Interviewer: A lone arginine stands out among the many acidic side chains at this site on our target, a DUF1090 domain-containing protein from Alcaligenaceae.

The target sequence is: MSALDSLFMWLSLISCAAVGDHAWVSRIRPAQAADPACDRKAAEIERQIGYAQGAGNRARLDGLRKALAANRENCTDSRLIEGLKQDIAEQQEEIDALRAEVREKESEGRYDKVKKLERKLADAQQDLKDLQQSLAEMGKP

The starting minibinder, 66 residues long, is: MSDAELERFVRELLERFDGGPDGAFSFAVSLARATGGDRRRVRRVLREQADREDRKLLRRAWRLLR

Modelled complex:
Amino acid sequence: MSALDSLFMWLSLISCAAVGDHAWVSRIRPAQAADPACDRKAAEIERQIGYAQGAGNRARLDGLRKALAANRENCTDSRLIEGLKQDIAEQQEEIDALRAEVREKESEGRYDKVKKLERKLADAQQDLKDLQQSLAEMGKP
Amino acid sequence: MSDAELERFVRELLERFDGGPDGAFSFAVSLARATGGDRRRVRRVLREQADREDRKLLRRAWRLLR
Repeated sequence: MSALDSLFMWLSLISCAAVGDHAWVSRIRPAQAADPACDRKAAEIERQIGYAQGAGNRARLDGLRKALAANRENCTDSRLIEGLKQDIAEQQEEIDALRAEVREKESEGRYDKVKKLERKLADAQQDLKDLQQSLAEMGKP
Repeated sequence: MSDAELERFVRELLERFDGGPDGAFSFAVSLARATGGDRRRVRRVLREQADREDRKLLRRAWRLLR
């Protein structure tokens, strides 16, 4: 049995005994790879907590601390993606309703209303594009 | 809270909104409390009352708090 084998077993035992820290294994291991969008969200919440503390804004701080705790306990990238997909579906429903209103006012000859509704529709379509881009960015490693 | 009450509440918040990101998070916290997190109500009132640039900031802050 070589001295290298004895040293390796000793180092392994010391790592296990110091593993109350577990920081060594966690820093090497894939916590960041498991739910990276949740990690990015947590980092942003922490950044905003720092700003809220500096500003003395207690209500914002309380809300952000609550959001951070919920993120740490329940966030998965799948849940973030599903929530964004639901937002997109709801935005599409509102676009469809606006399109129906445009058709109705066109058939009534109310072109003053059509012009206002078309501006609302264009804004809603831009909001949908922004949501779709957010979904695409969330899937990136 | 009724839709009329929510509309007035959001109008008052927008009057105080400074257009900055810190104001957007304070707005989002207030809105979450007032709506109980109802995403459809939030989207509708922001579409009807906020301009496009404010909506972008508020939507991002809202998503962070969910």

Designer: Every structure and binding outcome here is a model prediction, and experiments might show something different.

Interviewer: In what direction, if any, would R47D/R66K move binding?

Designer: Downward, by prediction, so the starting design stays. In binder helix 3, R47 forms a salt bridge with target E94, whereas D47 sits near target D127 and probably repels it. At the binder's tail, K66 keeps a backbone hydrogen bond to target K41 and adds a bridge to target D87.

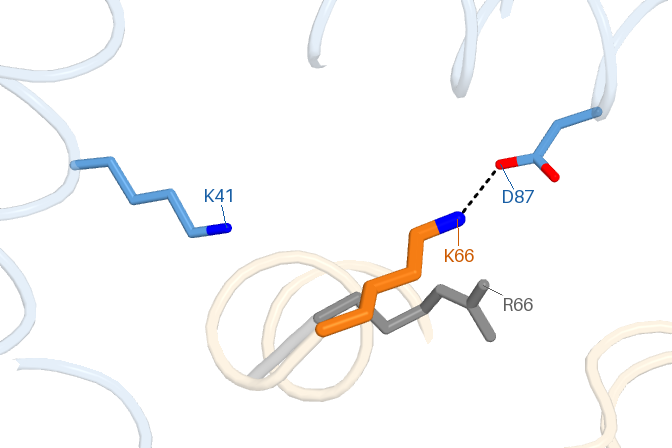
R66K beside target K41 and D87, with the old side chain gray, the new one orange and target residues blue. Here and below, any dashes link polar atoms that lie close in one sampled model; some don't hold up in repeat predictions, and the text doesn't count them.

Interviewer: Would ordering R43L/R55H/R59K/R66A give me a better binder?

Designer: No, a far worse one is predicted, with no reliable placement. Binder R43 normally pairs with target D87 and E90, R55 with target D127, and R59 with target D127 and D130. Disturbing both acidic patches plausibly hurts, though the substitutions cannot be judged separately.

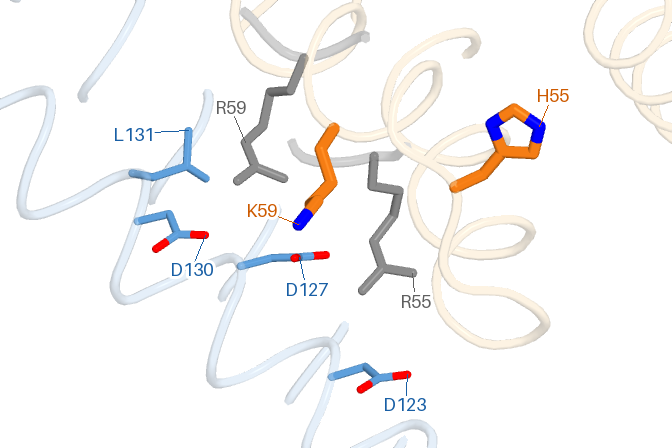
R59K and R55H overlaid on the earlier pose, with target D123, D127, D130 and L131.

Interviewer: Does the V29L/R47Q design still hold on as well?

Designer: Yes, and even better in the model, making it the best design so far. Position 29, in helix 2, only grazes the target either way. Q47 trades the salt bridge for a hydrogen bond to target K120's backbone and packing against target A124. A neutral amide may suit this acidic neighborhood better than aspartate.

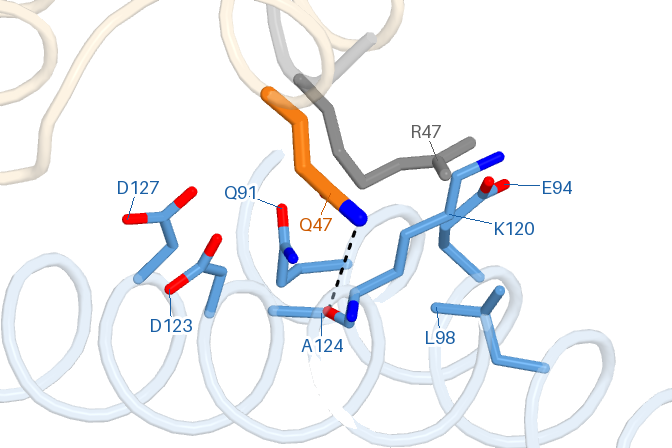
R47Q among target residues including E94, K120, A124 and D127.

Interviewer: Suppose K56L/L64I were added. What would happen?

Designer: Binding would probably weaken sharply. In helix 4, binder K56 rests against target D130, and binder L64 against target E44 and I45. Losing a charge or branching nearer the backbone could spoil that fit, but there is no trustworthy new pose to check.

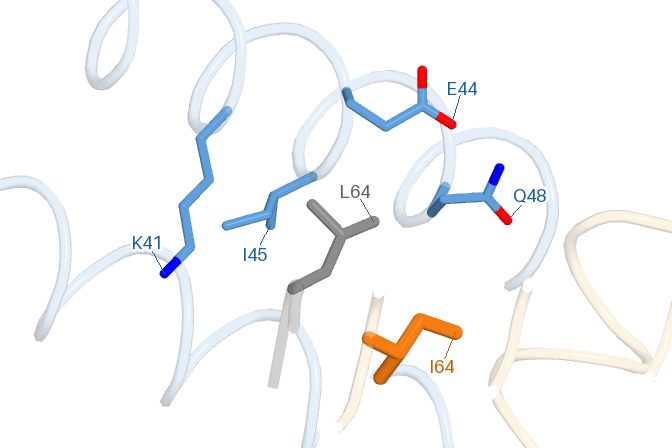
L64I overlaid on the earlier pose, with target K41, E44, I45 and Q48.

Interviewer: Which way would R44L/Q47P move binding?

Designer: It stays about level in the prediction, so neither is kept. Binder position 44 loses its bridge to target E94, and proline loses Q47's contacts. The binder shifts, bringing its L29 against target Q48 and its R33 against target A59, which may compensate.

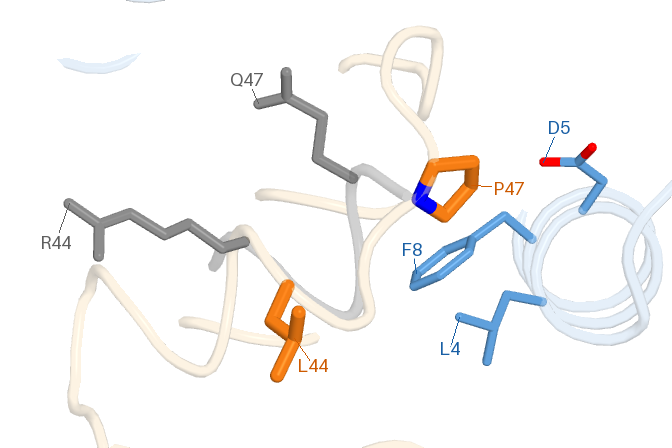
Q47P and R44L, with the old binder overlaid on the new pose, near target L4, D5 and F8.

Interviewer: Would D22V/F25I be a better binder to order?

Designer: Yes, it is predicted to be better, and both helix 2 substitutions carry forward. V22 lies against target Y51 as aspartate does, and a nonpolar side chain may suit that ring better. I25 keeps phenylalanine's contacts with target R60 and L64 but loses target Q48. Either substitution could be responsible.

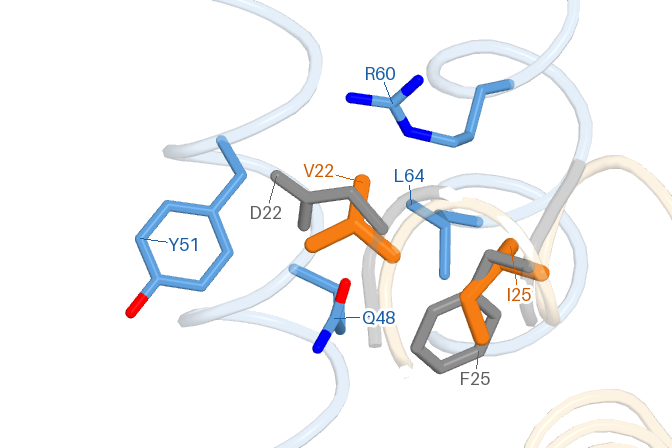
F25I and D22V with target Q48, Y51, R60 and L64.

Interviewer: Does I25L/R66L hold on as well as that?

Designer: Yes, about as well by prediction, so the best design so far stands. L25 adds contact with target Q48, while L66 gives up the hydrogen bond to target K41 and a bridge to target D87. Gains and losses may cancel.

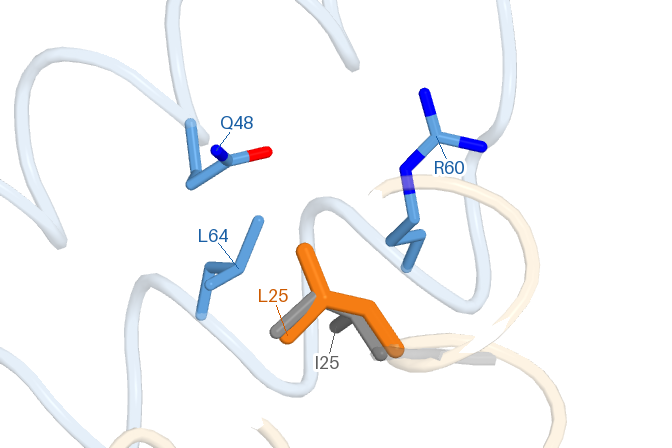
I25L with target Q48, R60 and L64.

Interviewer: Suppose we introduce R39L/R63T. What happens to binding?

Designer: It likely weakens greatly, and no dependable pose emerges. Binder R39, in helix 3, hydrogen-bonds to target Q86 and bridges target D87 and E90. Binder R63 reaches target K41, L84 and S134. Neither replacement offers arginine's charge or reach.

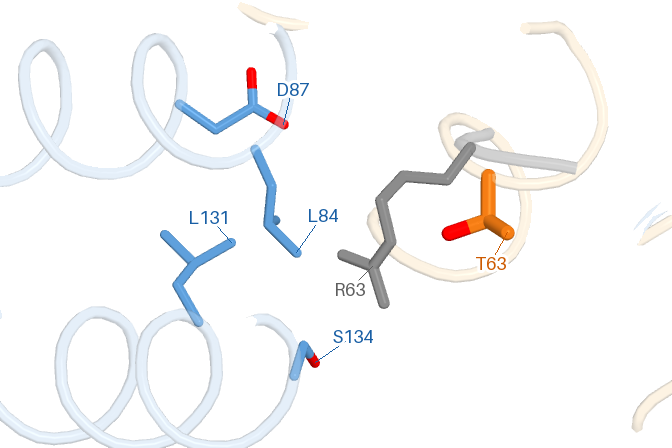
R63T overlaid on the earlier pose, with target L84, D87, L131 and S134.

Interviewer: In what direction would R39L/R43K/R44K/R59K take it?

Designer: Steeply downward, in the model. K43 and K59 preserve their salt bridges and position 44 stays marginal, but L39 has no lasting contact. The binder shifts, and its V22 and I25 lose their packing. I suspect the missing charge at 39.

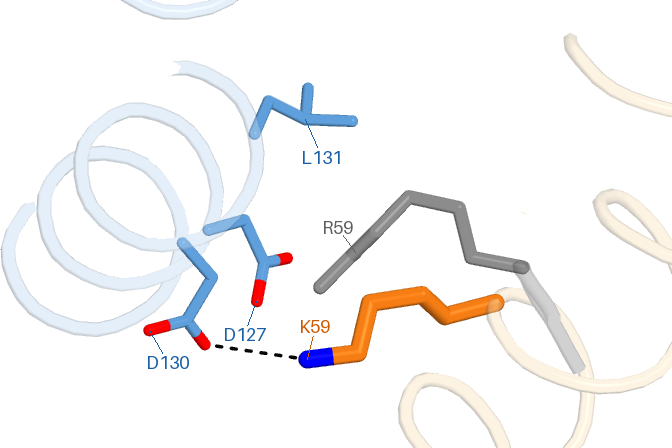
R59K with target D127, D130 and L131.

Interviewer: Would ordering R39L/R44N get me a better binder?

Designer: No, expect a much worse one, without a convincing pose. Binder R44 only brushes target E94, so losing R39's bridges is the likelier cause, although R39L never appears alone.

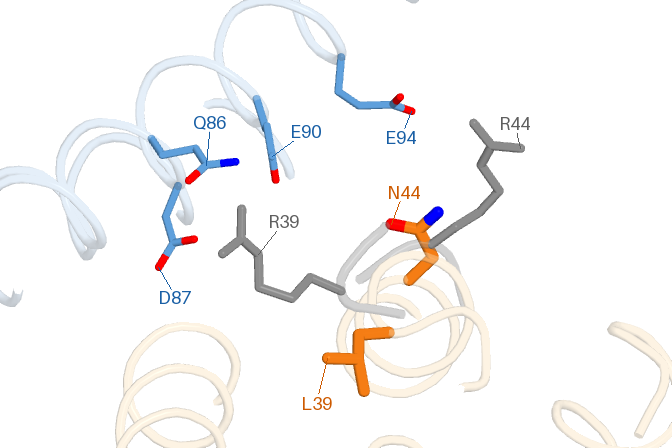
R39L and R44N overlaid on the earlier pose, with target Q86, D87, E90 and E94.

Interviewer: Does R55Q/K56E hold the target as well as before?

Designer: No, its predicted hold is far weaker. Binder R55 pairs with target D127 and K56 lies against target D130, but neither replacement keeps a stable contact, and the pose moves. Making this part of helix 4 more negative probably clashes with those acids.

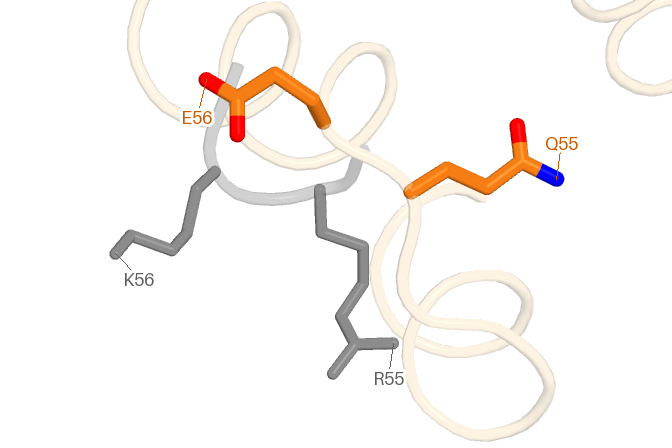
R55Q and K56E, with the old binder overlaid on the new pose.

Interviewer: What would happen with I25Y/R44H?

Designer: Binding would probably fall steeply, and the placement is uncertain. Binder I25 nestles against target R60 and L64, while R44 is peripheral. Phenylalanine also fits at 25, so ring size alone is a weak explanation; tyrosine's hydroxyl or the histidine may contribute.

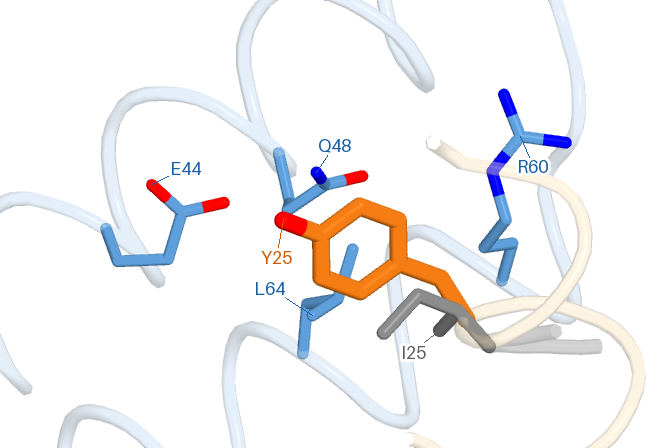
I25Y overlaid on the earlier pose, with target E44, Q48, R60 and L64.

Interviewer: Where would S2T/S26D/R39K/R66H move binding?

Designer: Upward, by prediction, and all four carry forward. In helix 2, S26 hardly reaches target R60, whereas D26 forms a salt bridge with it. K39 keeps the bridge to target D87, and binder R40 picks up target E90. Position 2 has no lasting contact either way, and H66 loses arginine's bonds. The new charge pair at 26 is a plausible contributor, but it is not isolated.

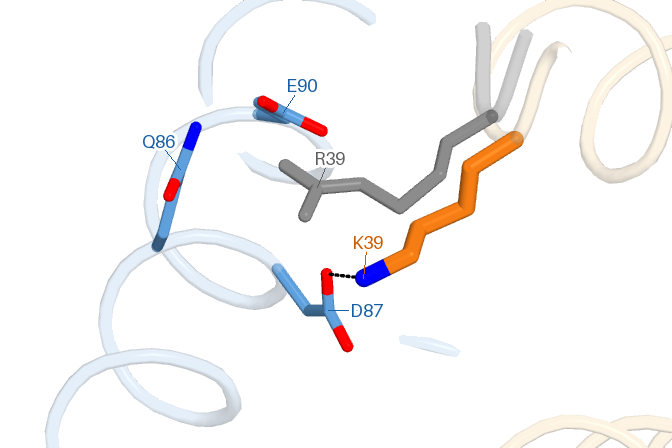
R39K with target Q86, D87 and E90.

Interviewer: Would ordering R44A/R55Y improve on that?

Designer: No, the computed binding is far worse. A44 loses only a glancing contact, but Y55 merely skims target D127, where arginine makes a salt bridge. The binder shifts, again suggesting that position 55 needs its charge.

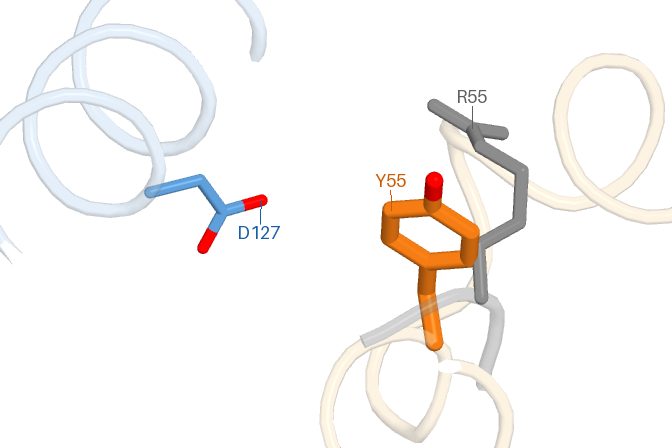
R55Y, with the old binder overlaid on the new pose, beside target D127.

Interviewer: Does A50V/D54L hold on as well as the best design so far?

Designer: No, much less well in the model, with no credible pose. Neither binder A50, in a loop, nor D54, in helix 4, steadily touches the target, so contacts don't explain this. The binder's own fold might be affected.

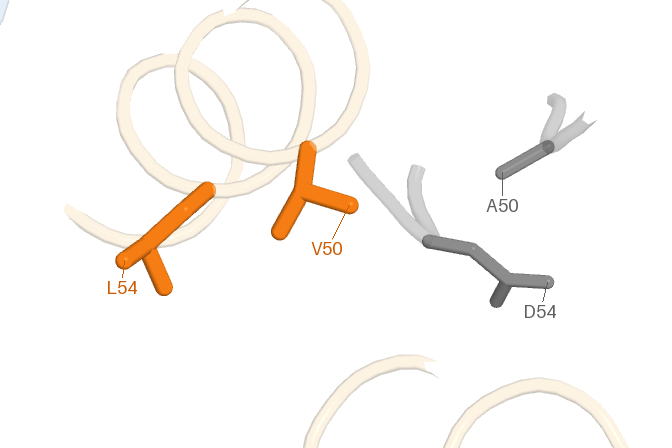
A50V and D54L overlaid on the earlier pose.

Interviewer: Suppose D26I/R44D were introduced. What then?

Designer: Binding would probably weaken greatly, and no reliable arrangement emerges. Isoleucine cannot replace D26's bridge to target R60, and D44 puts an acid where arginine grazes target E94. Either could hurt.

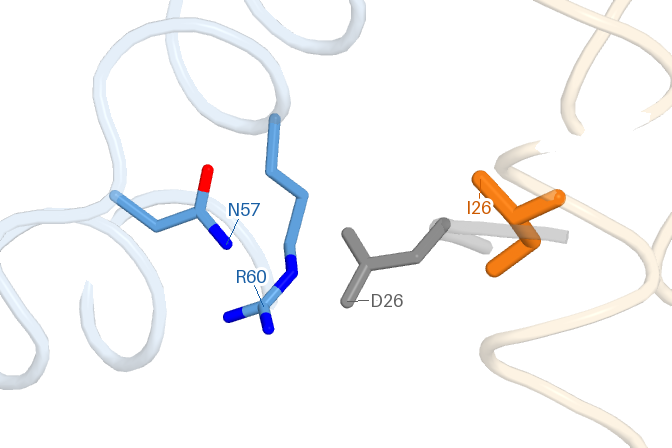
D26I overlaid on the earlier pose, with target N57 and R60.

Interviewer: In what direction would R55D/H66F move binding?

Designer: Far downward, by prediction. F66 just brushes target K41, as histidine does, but D55 loses the bridge to target D127 and the binder shifts. The charge reversal is the likelier cause.

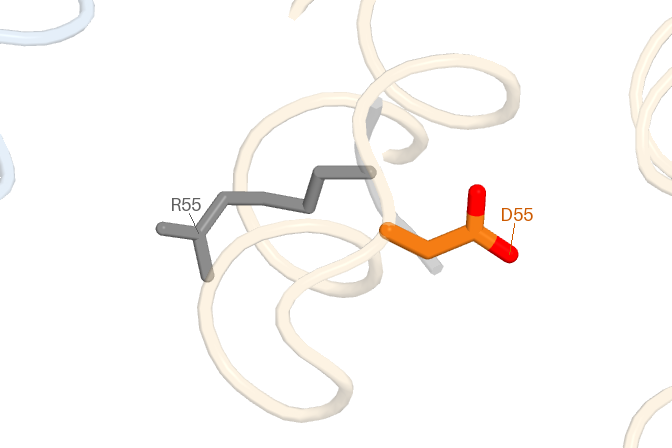
R55D, with the old binder overlaid on the new pose.

Interviewer: Which design comes out best overall?

Designer: The one carrying S2T/D22V/F25I/S26D/V29L/R39K/R47Q/R66H. It is predicted to bind far better than the start, with a confidently modelled interface.

Its sequence is: MTDAELERFVRELLERFDGGPVGAIDFALSLARATGGDKRRVRRVLQEQADREDRKLLRRAWRLLH

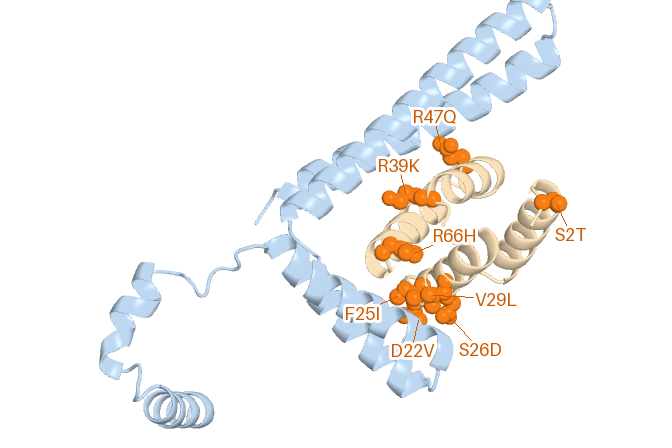
The final complex, with the target pale blue, the binder pale orange and side chains that differ from the start as orange spheres.

Interviewer: So what does this target want from a binder?

Designer: The predictions favor positive side chains facing two acidic patches. Binder K39, R40 and R43 meet target D87, E90 and E93, while binder R52, R55 and R59 meet target D127 and D130. Around target R60, they favor aliphatic residues at binder 22, 25 and 29, with aspartate at 26. Glutamine suits binder 47, and binder R63 and L64 add packing.

They disfavor leucine at binder 39, losing the positive charge at 55, aspartate at 47 and tyrosine at 25. All these lessons come from combined substitutions, so each single-position preference remains an inference.